Student: The target is a UPF0033 domain-containing protein from Thermosynechococcus: METLDLRGTPCPLNFVRTKLRLQQLPPQQPLEVWLDAGEPIEQVPDSLRMAGYEVLRIEPRQDYFALQVQRPA

The starting binder is a nanobody: QVQLVESGGGLVQAGGSLRLSCAASGRTSSLKAVGWFRQAPGKEREFVAAIILGIDYTYYADSVKGRFTISRDNAKNTVYLQMNSLKPEDTAVYYCAAQRRYYISYSPEDYDYWGQGTQVTVSS

The predicted pose of the binder on its target:
């Protein structure tokens, strides 16, 4: 699974970078995105869902969150 | 070997409040996360809110942020969904679900255990 580290990247740039990377992947191939607590993890998953991407999982890690997201079929 | 029972649904006017309960029994020590989903007639189940047990990390769908609050009472093995400022669009059957993995999931397929649901009807 490909990983994109966006810790330290503010909204909306983290959302834009996630979309750009997803466009380089086949449909239904998951991307794992690392996001800071607070605004990034609270807003990016919902913004991706509203944009038509599939948010699969949000896993808390010690000091960040791992978001798994993919393009739809 | 986990059983989930929802309660607290009913009929309420728009702008009102309801509190749903999800009581868990059985081998509850294996549970890592509890979520609430809802299903309106003719629609797929949609994610509402979830909590990771132990650390009490909560997560909400955008449509309910600021209006709904998920919480738990560890002593009673019960998770609550406080629903404020209810709208007719919130009308649905609400289900609680539980899983044994340490993450929030939007996918109903990731949840191992489901309650039978409780009806919430919000009139205008």

How does it sit on the target?

Tutor: The structures and every change in binding here are computed, not measured. Numbering is sequential along each chain, with no antibody scheme.

The nanobody's CDR3 loop runs along a target strand. Its Ile104 forms a backbone hydrogen bond with target Ile58, Tyr103 lies against target Arg57 and Glu59, Tyr106 covers target Arg49 and Val55, and Asp110 makes a salt bridge with target Arg57. Binder Tyr102 joins CDR2's Ile52 and Ile55 around target Pro60. Also in CDR2, Tyr57 meets target Phe65, and Tyr59 meets target Pro45 and Ile58. Framework Lys65 pairs with the target's helical Asp46, while framework Asp62 puts a like charge nearby.

Student: What do the CDR3 swaps Y103I, I104T, S107I and D110T do?

Tutor: They are predicted to diminish binding, so the starting design remains the baseline, the best so far. The candidate has no reliable pose. Losing the ring and the negative charge beside target Arg57 may matter, but the four swaps can't be separated.

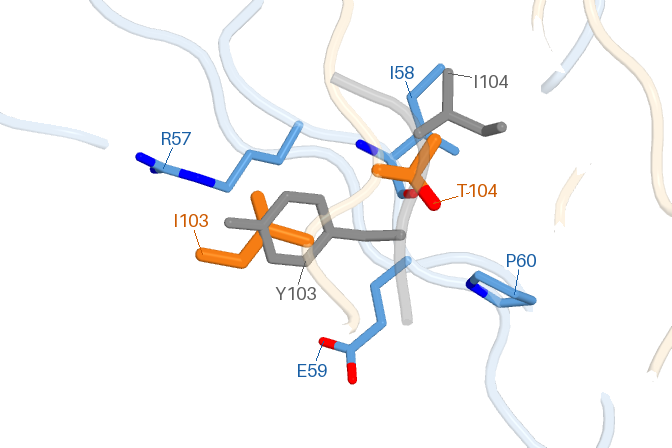
Y103I and I104T overlaid on the earlier pose near target Arg57 to Pro60, with old side chains gray, new ones orange and target residues blue. These views use one predicted model apiece and draw its polar contacts as dashes; some don't hold up in repeat predictions, and the text doesn't count them.

Student: And D110W alone?

Tutor: It scores below the baseline. The binder's placement becomes uncertain, but tryptophan cannot replace aspartate's salt bridge to target Arg57, which is a likely cost.

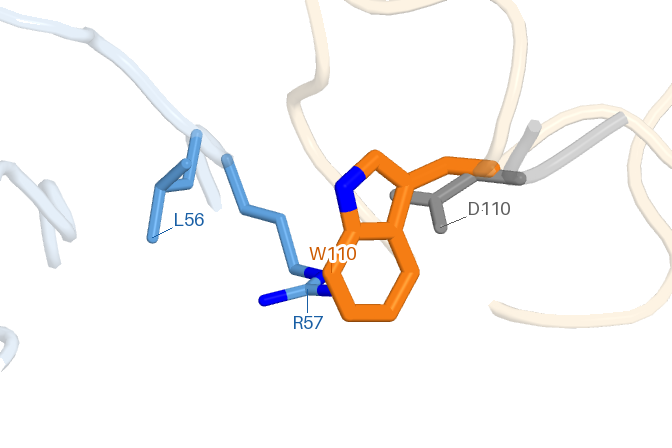
D110W overlaid on the earlier pose, beside target Leu56 and Arg57.

Student: How about Y57F, Y102N and S107F?

Tutor: These are predicted to boost binding, and all three enter the baseline. Binder Phe57 keeps the contact with target Phe65 without a hydroxyl. Asn102 only grazes target Glu59 and Pro60, where tyrosine rested on the proline. Phe107 just reaches target Leu56 and Arg57, where serine had no consistent contact. That added reach may help, though this candidate doesn't isolate it.

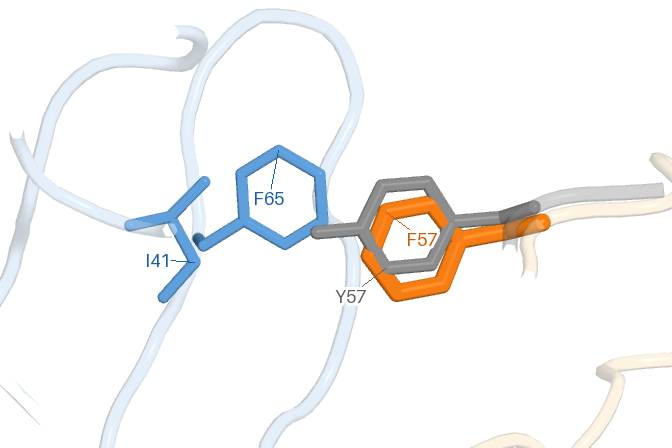
Y57F with target Ile41 and Phe65.

Student: What happens with Y106R in CDR3?

Tutor: It scores far above the baseline and is kept. Tyrosine lay against target Arg49 and Val55. Arginine leans on target Leu56 instead, retaining the baseline's backbone hydrogen bond to that residue, although binder Ser105 loses its own bond to that backbone.

CDR2 also gains contacts: Ile55 with target Phe65, Phe57 with target Ile41, and a hydrogen bond from Tyr59 to target Arg49. Perhaps replacing the ring with a flexible chain lets the whole binder settle closer.

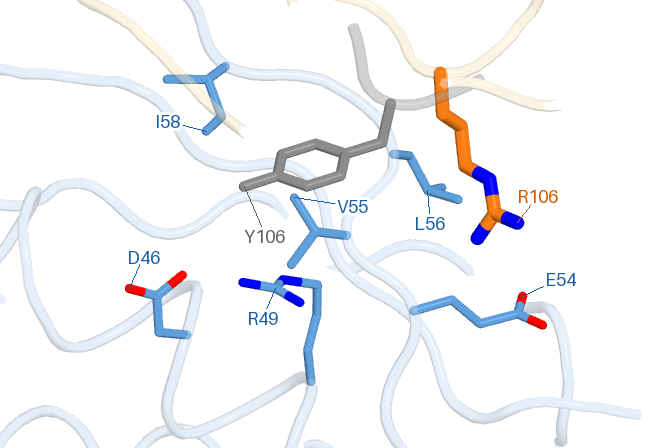
Y106R among target Arg49, Glu54, Val55 and Leu56.

Student: What about F57Y, N102Y, Y103R and F107S?

Tutor: That set is predicted to diminish binding greatly. With no trustworthy pose, the new contacts are unknown. It removes both binder rings touching target Arg57, Tyr103 and Phe107, and adds a hydroxyl near nonpolar target Ile41, Ile58 and Phe65, so several causes are possible.

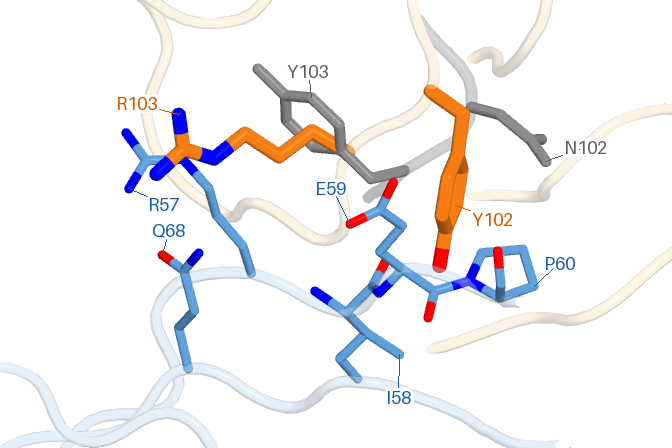
N102Y and Y103R overlaid on the earlier pose, near target Arg57, Glu59 and Pro60.

Student: And Y59R in CDR2?

Tutor: This candidate scores far below the baseline. Binder Tyr59 hydrogen-bonds to target Arg49 and nestles against it, Val55 and Ile58. Arginine keeps only the Ile58 contact and gains a salt bridge to target Asp46, but brings positive charge close to Arg49. Repulsion and lost contacts probably outweigh the new bridge.

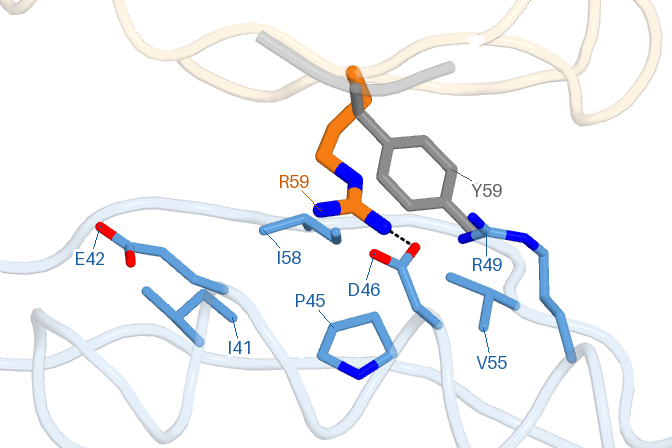
Y59R with target Asp46, Arg49, Val55 and Ile58.

Student: What does D110E do?

Tutor: It is predicted to boost binding and joins the baseline. Both acids form a salt bridge with target Arg57, so the contacts don't explain the gain. Glutamate's extra carbon may allow a more comfortable geometry.

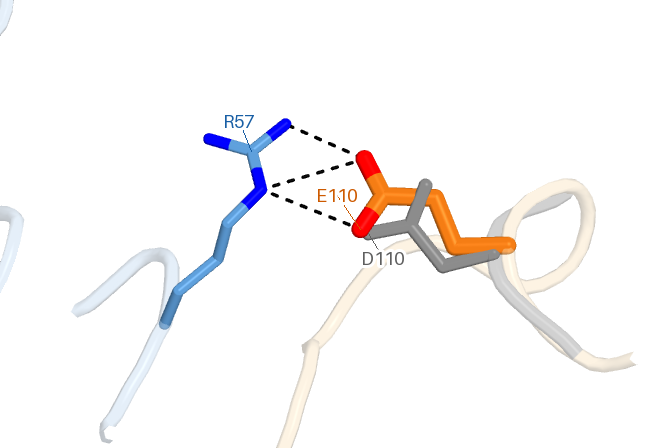
D110E beside target Arg57.

Student: How does I52N fare?

Tutor: It scores far below the baseline, with no dependable pose. Binder Ile52 rests on target Pro60, and polar asparagine is presumably a poor partner for that hydrocarbon ring.

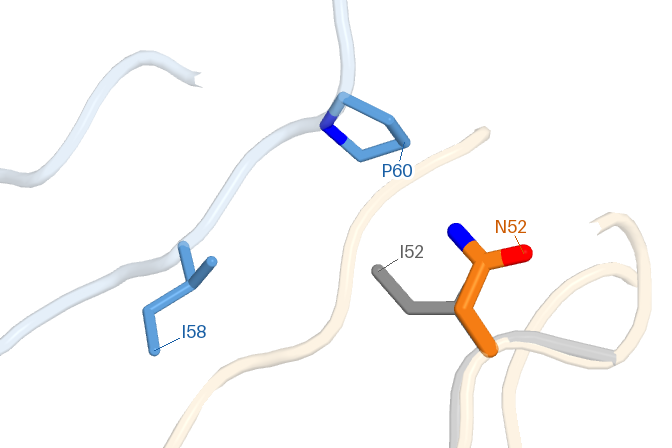
I52N overlaid on the earlier pose, near target Ile58 and Pro60.

Student: And I52L with R101E and F107S?

Tutor: Together they are predicted to diminish binding sharply. Binder Leu52 still meets target Pro60, and position 101 has no regular target contact before or after. The visible loss is Phe107, which in this baseline sits against target Leu56 and Arg57. Serine doesn't hold those contacts, making it a suspect.

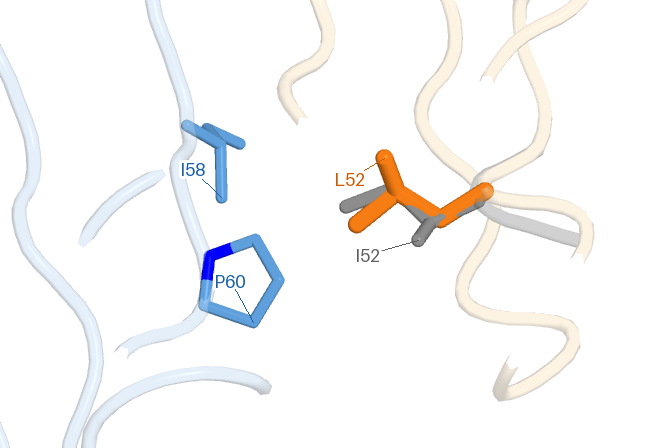
I52L with target Ile58 and Pro60.

Student: What about I55M, D56G and T58A in CDR2, plus Y103R?

Tutor: The candidate scores above the baseline, and all four swaps carry forward. Binder Met55 covers target Pro60 and Phe65 as isoleucine did, while binder positions 56 and 58 still make no lasting contact. Arg103 lies along target Arg57 and Glu59 like the tyrosine, despite sharing Arg57's charge, and binder Asn102 loosens from target Pro60. These contacts offer no clear reason for the gain.

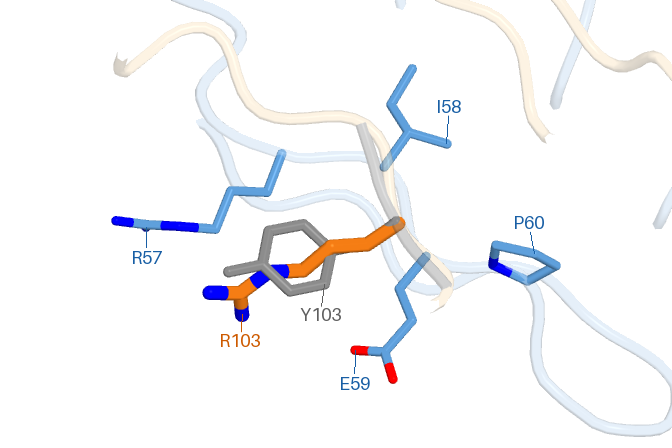
Y103R beside target Arg57, Ile58, Glu59 and Pro60.

Student: How do Y59R, N102S and I104L do?

Tutor: They score far below the baseline, and the binder can't be placed reliably. Binder Asn102 had only glancing contacts, and Ile104 bonds to target Ile58 through its backbone, which leucine could in principle preserve. Y59R is a plausible cause, given its result alone.

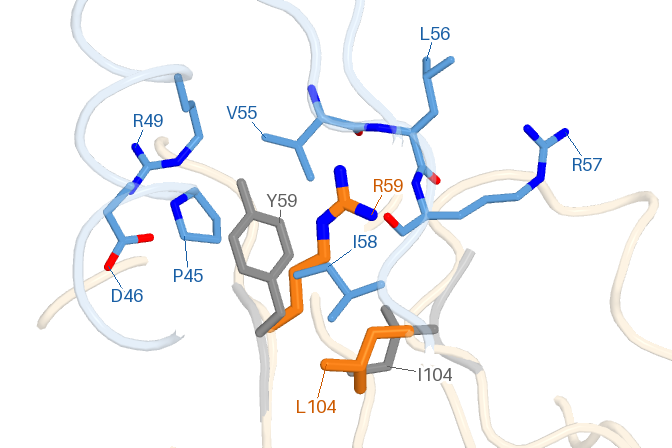
Y59R and I104L overlaid on the earlier pose, near target Asp46, Arg49, Val55 and Ile58.

Student: And M55Y, Y59I and N102L?

Tutor: Predicted binding diminishes greatly. Binder Tyr55 keeps target Pro60 but loses Phe65. Ile59 keeps target Ile58 but loses Pro45, Val55 and the hydrogen bond to Arg49. In CDR3, Leu102 settles on target Pro60, Arg103 gains a salt bridge to target Glu59, and Glu110 presses against target Arg57, but these apparently can't repay CDR2's losses.

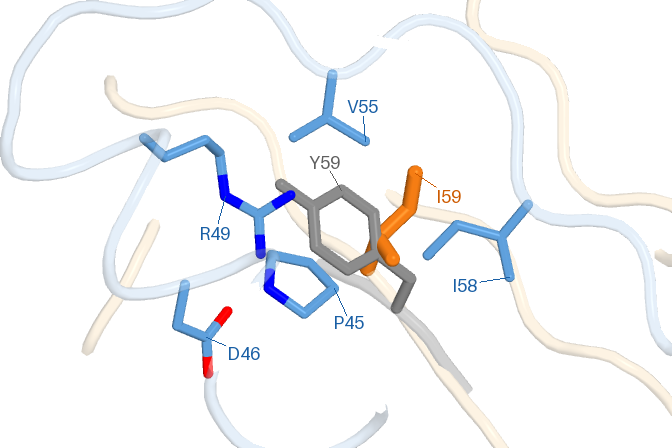
Y59I among target Pro45, Arg49, Val55 and Ile58.

Student: What does E110W do?

Tutor: It scores far below the baseline and yields no convincing pose. As with D110W, the acid that pairs with target Arg57 is gone, suggesting that bulk is no substitute for charge here.

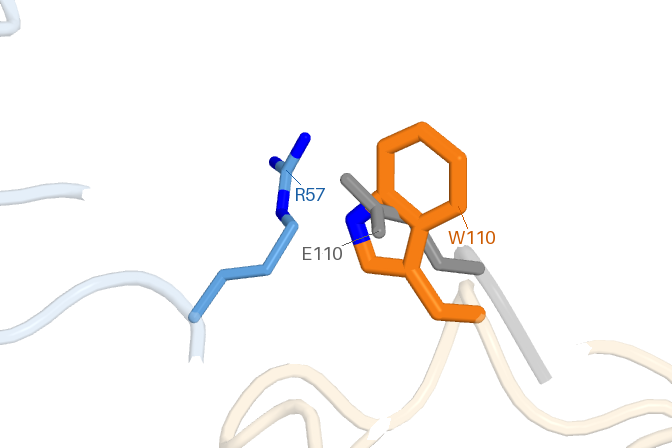
E110W beside target Arg57.

Student: What about S105M in CDR3?

Tutor: This swap is predicted to diminish binding severely. Binder Ser105 only brushes target Leu56 and Arg57, but it lies between two residues whose backbones bond to that strand. Methionine might crowd the pairing, though without a reliable pose that is a guess.

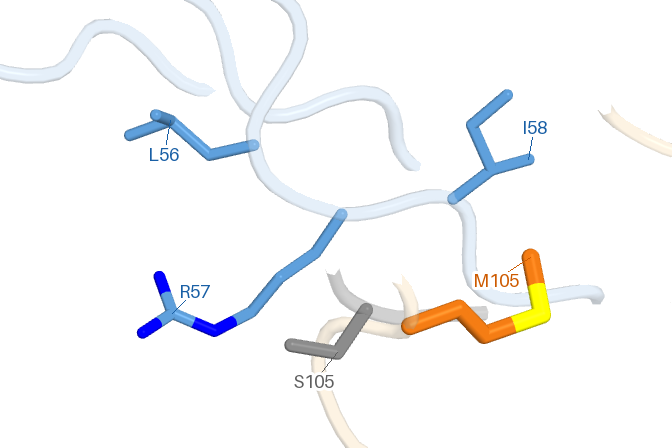
S105M overlaid on the earlier pose, near target Leu56, Arg57 and Ile58.

Student: And I52V, R103L, S105D and F107R?

Tutor: The combination scores far below the baseline. Binder Val52 still touches target Pro60, Leu103 still touches target Arg57 and Glu59, and Asp105 gains a salt bridge to Arg57. However, binder Arg107 rests only on target Leu56, and both it and binder Arg101 put positive charge near Arg57. Binder Met55 also loses target Phe65. Repulsion and reduced nonpolar contact may be responsible.

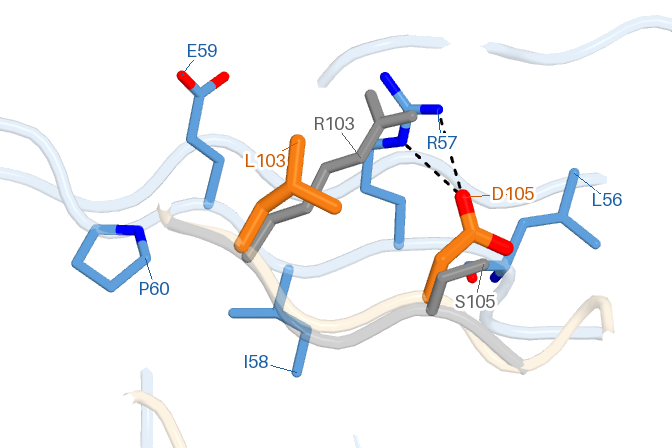
R103L and S105D along target Leu56 to Pro60.

Student: What does F107S do by itself?

Tutor: It is predicted to diminish binding greatly. The ring's contacts with target Leu56 and Arg57 vanish, and although binder Glu110 gains contact with Arg57, that doesn't appear to compensate. This isolates the value of Phe107, and suggests its removal also hurt the earlier combinations.

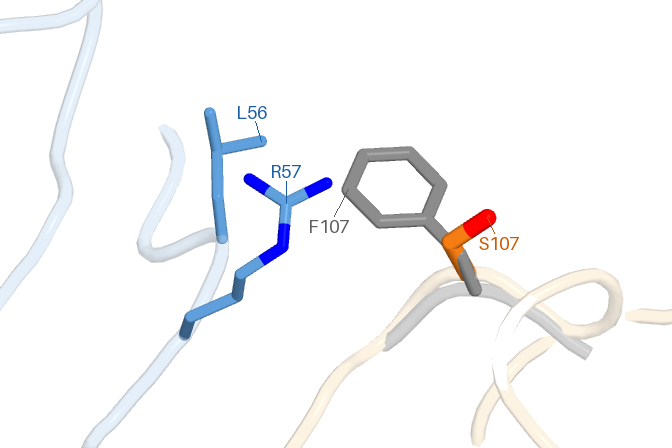
F107S with target Leu56 and Arg57.

Student: Which design comes out best overall?

Tutor: The one carrying I55M, D56G, Y57F, T58A, Y102N, Y103R, Y106R, S107F and D110E. It scores far above the start, with a confidently predicted interface. Its sequence is: QVQLVESGGGLVQAGGSLRLSCAASGRTSSLKAVGWFRQAPGKEREFVAAIILGMGFAYYADSVKGRFTISRDNAKNTVYLQMNSLKPEDTAVYYCAAQRRNRISRFPEEYDYWGQGTQVTVSS

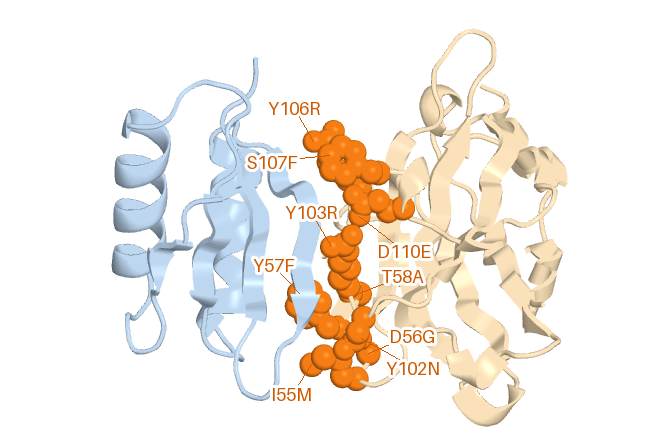
The final complex, with the target pale blue, the binder pale orange and side chains that differ from the start as orange spheres.

Student: So what does this target want from a binder?

Tutor: The predictions favor a CDR3 whose backbone, at positions 104 and 106, pairs with target Ile58 and Leu56. Around that pairing, they prefer arginine over tyrosine at 106, phenylalanine at 107 to cover target Leu56 and Arg57, and an acid at 110, preferably glutamate, to meet Arg57's charge.

In CDR2, they favor nonpolar Ile52, Met55 and Phe57 over the patch formed by target Ile41, Ile58, Pro60 and Phe65, with binder Tyr59 supplying both a ring and a hydrogen bond to target Arg49. Framework Asp62 and Lys65 add salt bridges to target Arg49 and Asp46, respectively.

On the binder, they argue against asparagine at 52, arginine at 59, methionine at 105, serine at 107 and tryptophan at 110. A new salt bridge doesn't appear to be worth giving up the aromatic contacts at 59 or 107.